Designing a minibinder against an anti-sigma factor antagonist

The target is an anti-sigma factor antagonist from Pseudonocardiaceae.

Target sequence: MTTAPTTAALPPAPTGPPPAAVLTGRRPGKEILTVTARPVPPSAVVIAARGEVDLCTSPLLRESLLAHLRPPCSGLVIDLTDVGFLGAAGLTVLTTAGDAATAAGIKLCVVAHSRPVLRPLTITGLDRVFDLHPDLPQALRCLGGGPAG

Starting binder sequence: SMSNAEILNAFTEGLKTGEISTRAEIEAVVRKWDEILREVQKNGGDPDLDEALFLAFEVLKKFQ

A model of the two together, with the target as the first chain:
């Protein structure tokens, strides 16, 4: 009788902006930064960056981190394993994330083991500010706050 | 053509005198330093450019 579906759902039925699972910053002549978010039950998240974090791309990392540095997140890992360049703007994003984590009562761990990442952290003293781990399994154990931990 | 040390000194002096003071000016300096630092990090860095990185970091923190 009423086969006139006036509520014809458009194929692009957006469910809102995608989670920060994959965010890509691209500009002409610049390296791409990819930022992904992966939930770790029960309430943690891993934010992984791949590429270069510089003045042009750092807003992408900043927004992804801040989107997760809030309840119900209880722990966050910043995984810099595949970052090939970490400039001053990227370092300020890390300090912003550290301040936000502290303000939200969220435990923050950082995966860093490559020279392009460790050297900037050492130069700025941030290697003594953050809880750095050489790989993701160790950083995740840090978040769990295991009895040894 | 300027050496990395000369570039650092010019930017540092501009910051001291207020010649480099707006967000846009500071971002242009940082963008140039990103280009230089990217190139030299391949060889273990340059002490003068380590100072440029630290200065850029301190300046950006105050303008954030």
């Amino acid at each position: 009788m009423t086969t006139a579906p006036t509520t014809a759902a458009l194929p692009p039925a957006p469910t809102g902006p995608p989670p920060a699972a994959v965010l890509t910053g691209r500009r002409p002549g610049k390296e791409i930064l990819t930022v992904t978010a992966r939930p770790v039950p029960p309430s943690a998240v891993v934010i992984a960056a791949r590429g270069e974090v510089d003045l042009c791309t750092s807003p992408l990392l900043r927004e992804s981190l801040l989107a997760h540095l809030r309840p119900p997140c209880s722990g966050l890992v910043i995984d810099l394993t595949d970052v090939g360049f970490l400039g001053a703007a990227g370092l300020t994003v890390l300090t912003t994330a550290g301040d936000a984590a502290t303000a939200a009562g969220i435990k923050l761990c950082v995966v860093a083991h490559s020279r392009p990442v460790l050297r900037p952290l050492t130069i700025t003293g941030l290697d003594r500010v953050f809880d750095l781990h050489p790989d993701l399994p160790q950083a995740l154990r840090c978040l769990g706050g295991g009895p040894a931990g | 053509s300027m050496s990395n040390a000369e570039i650092l000194n010019a930017f540092t002096e501009g910051l001291k005198t207020g010649e480099i003071s707006t967000r846009a000016e500071i971002e242009a300096v940082v963008r140039k330093w990103d280009e230089i630092l990217r190139e030299v990090q391949k060889n273990g860095g340059d002490p003068d450019l380590d100072e440029a990185l630290f200065l850029a970091f301190e300046v950006l923190k105050k303008f954030q």

Every structure and change in binding described here is computed rather than measured.

1. Binder Trp33 has no steady target contact, while Gln41 hydrogen-bonds to the target's Gly84 backbone and touches its Pro116. How do Trp33His and Gln41Leu change binding? Result: They erode predicted binding. Neither new residue holds a contact. Leucine cannot make glutamine's hydrogen bond, which may matter, though His33 could share the blame.

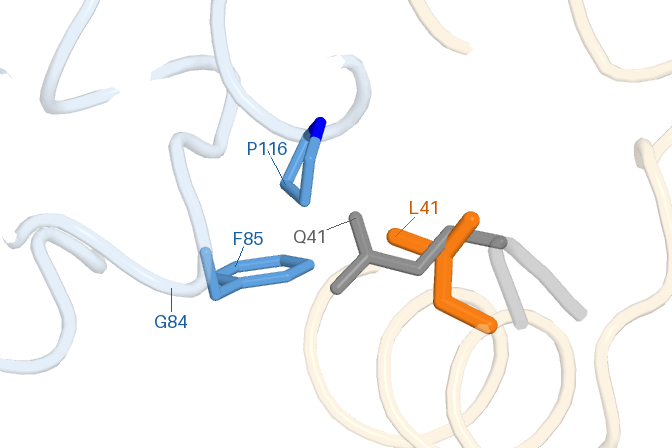
Gln41Leu beside target Gly84, Phe85 and Pro116, with the old side chain gray, the new orange and the target blue. Each close-up shows one of several predicted models, with close polar atoms joined by dashes; the text follows the consensus of the predictions, so the two can differ.

2. Binder Leu53 lies against target Gly87, Ala88, Leu91, Pro120 and Ile123. What does Leu53Gln, with Gln41Thr at the Gly84 contact, do to affinity? Result: The pair reduces predicted affinity. Thr41 loses touch, and Gln53 only hydrogen-bonds to the target's Leu86 backbone, probably a poor exchange for nonpolar packing.

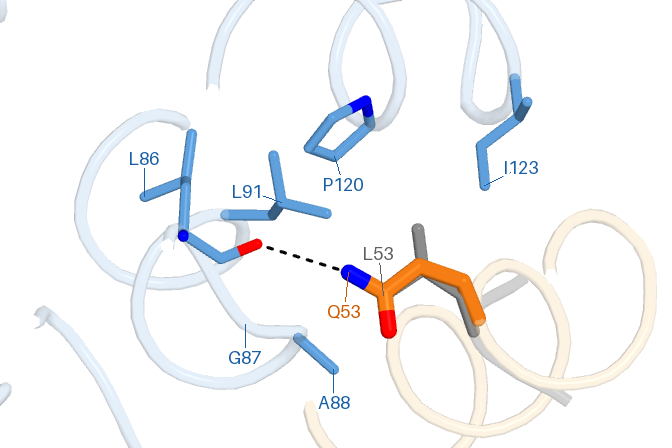
Leu53Gln among target Leu86, Leu91, Pro120 and Ile123.

3. Neither Trp33 nor Phe63 of the binder steadily touches the target. Does the Trp33Phe, Phe63Ala mutant enhance binding? Result: Yes, modelled binding is enhanced, and this becomes the incumbent, the design carried forward. Neither new residue makes steady contact, while binder Gln41 trades its hydrogen bond for packing against target Phe85. The contacts do not explain the gain.

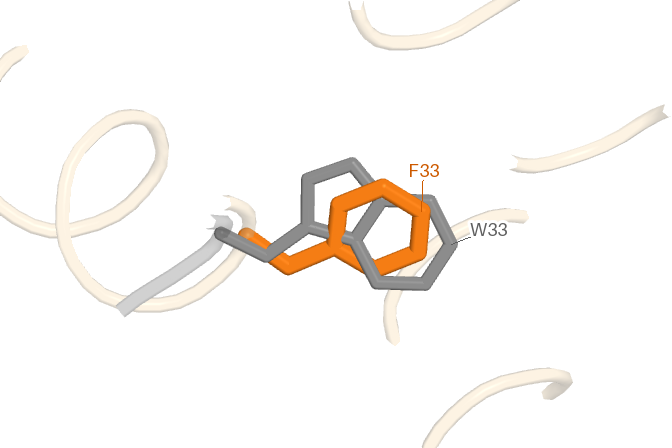
Trp33Phe, with no target residue near enough to draw.

4. Binder Phe57 nestles among target Leu91, Thr92, Thr124 and Leu126, while Lys32 has no lasting contact. What happens with Lys32Arg and Phe57Asp? Result: Predicted binding gets far weaker. The mutant cannot be placed reliably on the target. Putting a carboxylate into a largely nonpolar patch is a likelier cause than the conservative arginine swap.

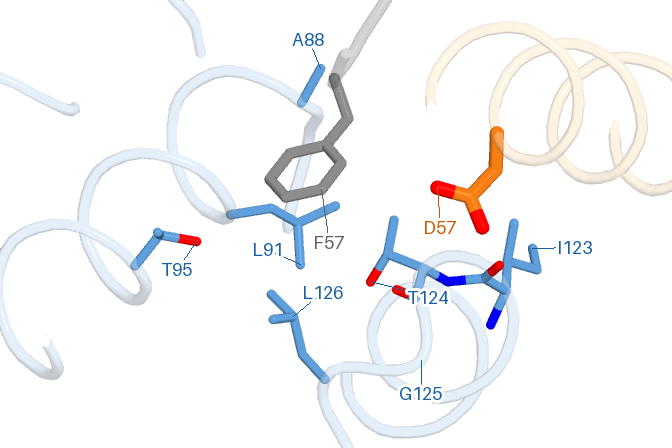
Phe57Asp with target Leu91, Thr124 and Leu126.

5. Binder Arg31 rests on target Leu55, and Lys61 on target Thr92. Tighter or looser after Arg31Ile and Lys61Leu? Result: Tighter, by prediction, and both mutations join the incumbent. Ile31 keeps its partner, and Leu61 adds target Thr95. The binder shifts: Phe33 meets target Ala88, and Asp34 leaves target Asp54, moving its backbone hydrogen bond from target Leu55 to Ala88. Nonpolar packing and reduced charge repulsion may both help, but neither mutation can be credited alone.

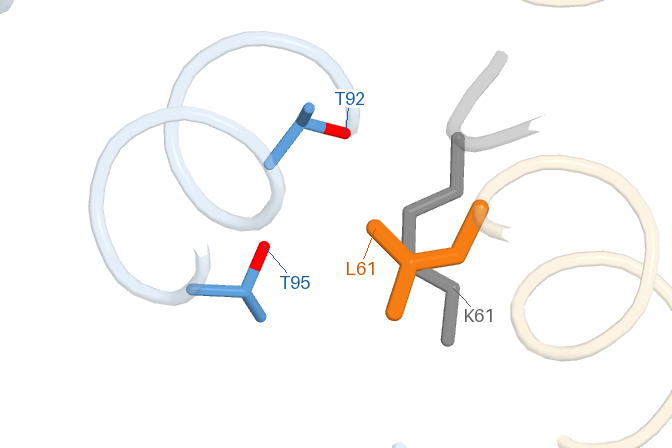
Lys61Leu beside target Thr92 and Thr95.

6. Binder Asp50 forms a salt bridge with target Arg119 and touches target Ile123, while Leu60 grazes target Ala88. How do Asp50Thr and Leu60Arg change binding? Result: They sharply erode predicted binding. Thr50 keeps only Ile123, Arg60 brushes target Thr92, and binder Leu61 loses both threonine contacts. The lost bridge may contribute, as may a bulky charge disturbing neighboring packing.

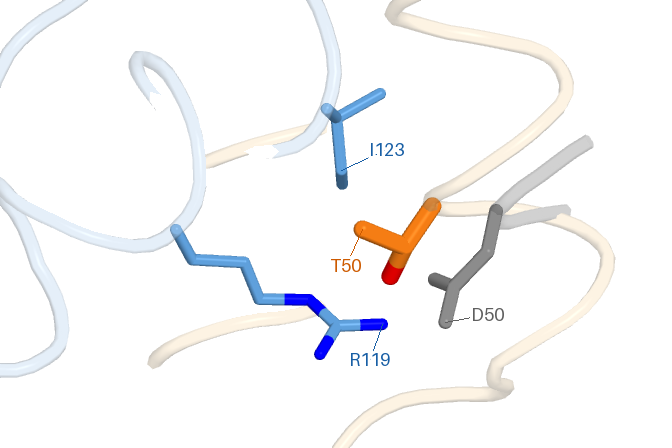
Asp50Thr beside target Arg119 and Ile123.

7. Binder Arg38 pairs with target Glu52 and leans on target Phe85, while Val40 touches target Arg119. What do Arg38Glu and Val40Glu do to affinity? Result: They greatly reduce computed affinity. In a shifted pose, Glu40 has no steady partner. Glu38 keeps Phe85 and bridges to target Lys30, but sits near Glu52, where repulsion plausibly outweighs that gain.

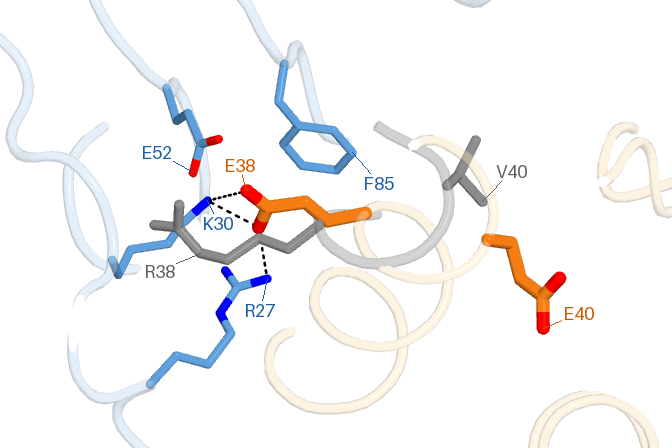
Arg38Glu and Val40Glu with target Arg27, Lys30, Glu52 and Phe85.

8. Binder Phe33 touches target Ala88, and Leu61 spans target Thr92 and Thr95. Does the Phe33Asn, Leu61His mutant enhance binding? Result: No, predicted binding falls steeply. Asn33 loses contact, His61 keeps only Thr95, and the binder shifts, taking Val30 off target Leu55. Losing the large nonpolar ring may unseat the helix.

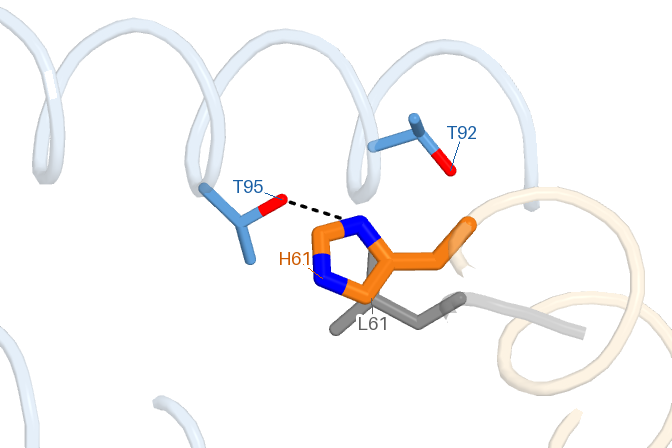
Leu61His beside target Thr92 and Thr95.

9. Binder Asp50 still pairs with target Arg119, and Leu61 covers the two target threonines. What happens with Asp50Leu and Leu61Lys? Result: Predicted binding is roughly unchanged, and the incumbent stays. Leu50 touches target Ile123, Lys61 skims the threonines, and binder Phe57 and Gln64 gain packing against target Thr92. The salt bridge seems dispensable here, perhaps because packing compensates.

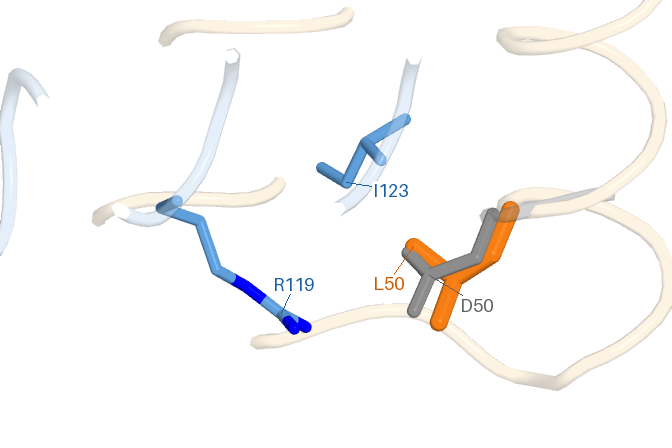
Asp50Leu beside target Arg119 and Ile123.

10. Binder Phe33 meets target Ala88, while Arg38 engages target Glu52 and Phe85. Tighter or looser after Phe33Trp and Arg38Met? Result: Neither, really, in the prediction, so the incumbent stays. Trp33 reaches target Leu91 and Thr124 as well as Ala88, while Met38 retains only Phe85. The larger ring may offset the missing salt bridge.

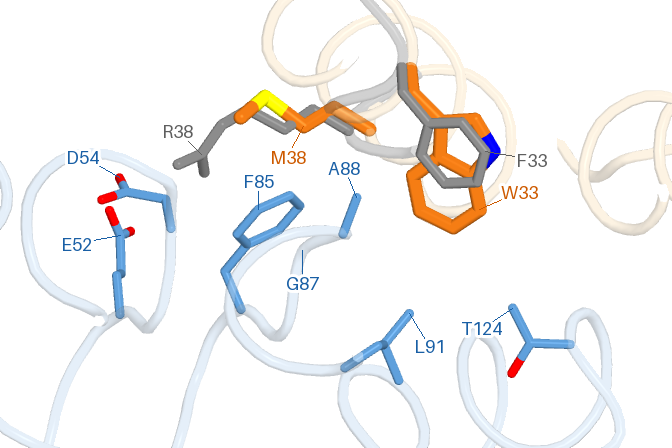
Phe33Trp and Arg38Met with target Glu52, Phe85, Ala88, Leu91 and Thr124.

11. Binder Phe54 rests on target Thr124, and Phe33 on target Ala88. How do Phe33His and Phe54Lys change binding? Result: They severely erode modelled binding. His33 loses contact, Lys54 touches target Ile123 instead, and a shift returns binder Asp34 to the like-charged target Asp54. One or both phenyl rings probably help maintain the incumbent's seating.

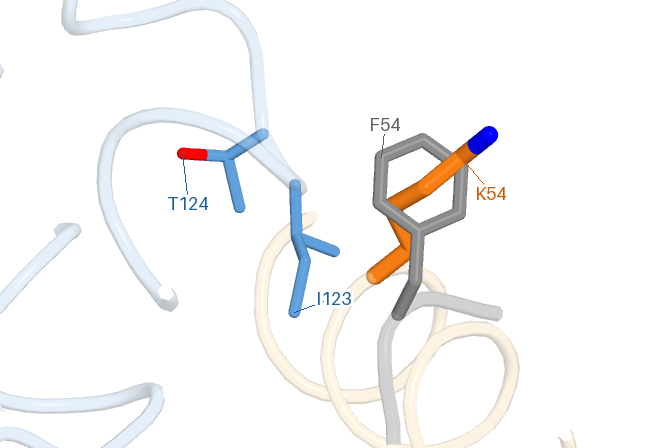
Phe54Lys beside target Ile123 and Thr124.

12. Binder Gln64 hydrogen-bonds to target Thr92, and Leu61 touches target Thr92 and Thr95. What do Leu61His and Gln64Met do to affinity? Result: They leave predicted affinity about the same, and neither is kept. His61 touches Thr92, Met64 lies against target Ala89 and Thr92, and binder Phe57 gains Thr95. Tolerance of His61 here suggests that Asn33 is the larger problem in mutant 8.

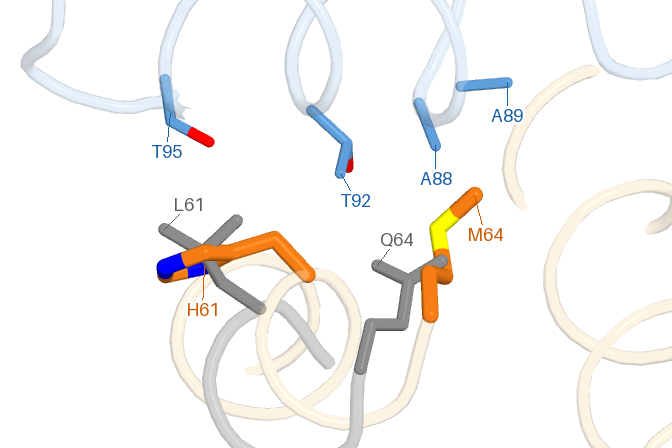
Leu61His and Gln64Met with target Ala88, Ala89, Thr92 and Thr95.

13. Binder Phe33 sits against target Ala88, and Arg38 against target Glu52 and Phe85. Does the Phe33Ser, Arg38Asn mutant enhance binding? Result: No, it is expected to bind far more weakly. No dependable bound arrangement emerges. Unlike the tryptophan and methionine of mutant 10, these short polar residues presumably supply too little packing.

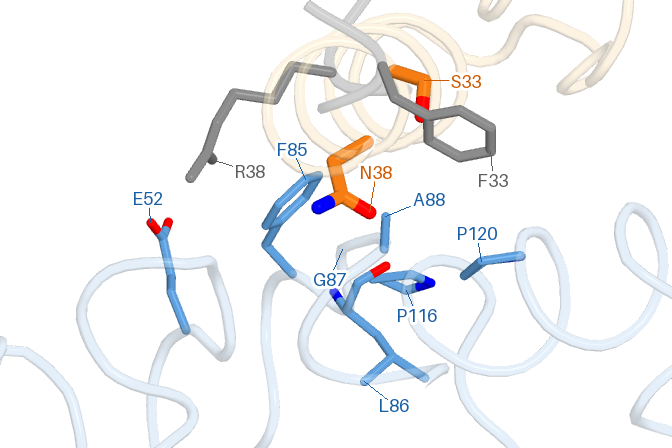
Phe33Ser and Arg38Asn with target Glu52, Phe85 and Ala88.

14. Binder Asp34 touches the target's Phe85 and Gly87 and hydrogen-bonds to its Ala88 backbone, while Arg38 bridges to target Glu52. What happens with Asp34Trp and Arg38Asn? Result: Computed binding gets much weaker. The binder's position becomes uncertain. Tryptophan may be too bulky so near the target backbone, though Asn38 could also be responsible.

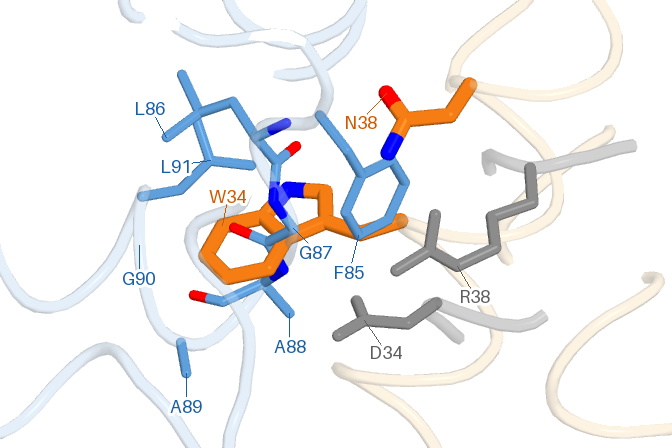
Asp34Trp and Arg38Asn along target Phe85 through Leu91.

15. Binder Asp50 contacts target Arg119 and Ile123, and Phe33 contacts target Ala88. Tighter or looser after Phe33His and Asp50Glu? Result: Looser, as modelled. Glu50 keeps the salt bridge but not Ile123, and His33 has no steady partner. As the pose shifts, binder Asp34 loses its hydrogen bond. Preserving the charge pair apparently cannot make up for these losses.

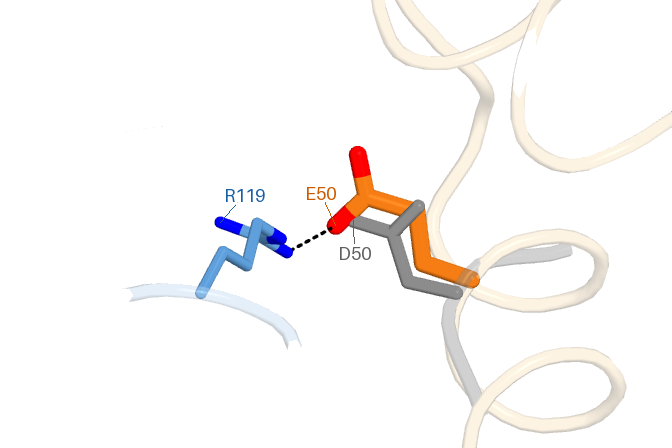
Asp50Glu beside target Arg119.

16. Binder Val30 touches target Leu55, while Asp50 pairs with target Arg119. How do Val30Ala and Asp50Ser change binding? Result: They heavily erode predicted binding. Ala30 moves to target Ala88, and Ser50 hydrogen-bonds to Arg119. Binder Glu27, Phe33 and Leu53 lose their earlier packing, suggesting that the smaller side chains let the helices slip.

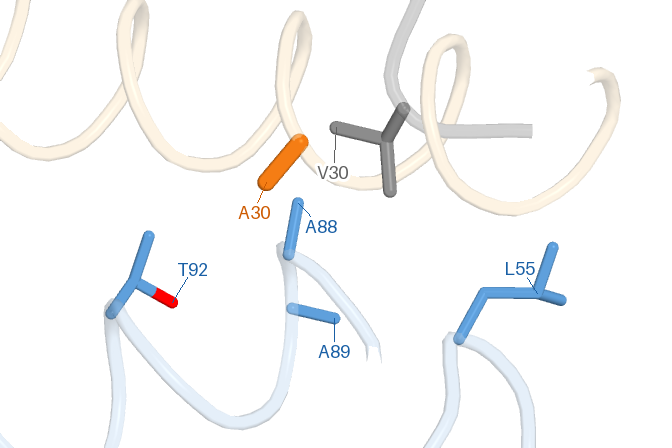
Val30Ala with target Leu55, Ala88, Ala89 and Thr92.

The best design overall is mutant 5, carrying Arg31Ile, Trp33Phe, Lys61Leu and Phe63Ala. It is predicted to bind far better than the starting binder, with a confidently modelled interface.

Final binder sequence: SMSNAEILNAFTEGLKTGEISTRAEIEAVVIKFDEILREVQKNGGDPDLDEALFLAFEVLLKAQ

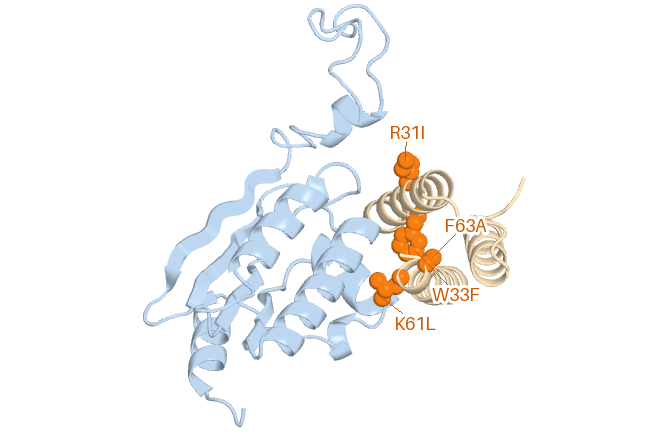
The final complex, with the target pale blue, the binder pale orange and the mutated side chains as orange spheres.

On the binder's second helix, the predictions favor nonpolar Val30 and Ile31 against target Leu55, Leu37 against target Phe85, and phenylalanine or tryptophan at 33. Asp34 and Gln41 supply hydrogen bonds to the target's loop backbone. Position 38 appears to need a long side chain over target Phe85: arginine, or methionine when accompanied by Trp33.

On the third helix, they favor hydrophobic Leu53, Phe54 and Phe57 against the patch formed by target Leu91, Ile123, Thr124 and Leu126. Aspartate suits binder position 50, with leucine tolerated in one pairing, and positions 61 and 64 seem forgiving.

Because mutations come in pairs, individual blame is inferred. Still, the predictions argue against smaller polar residues at binder position 33, bulk at 34, acidic or short residues at 38, polar or charged residues at 53, 54 and 57, and shrinking 30 and 50 together.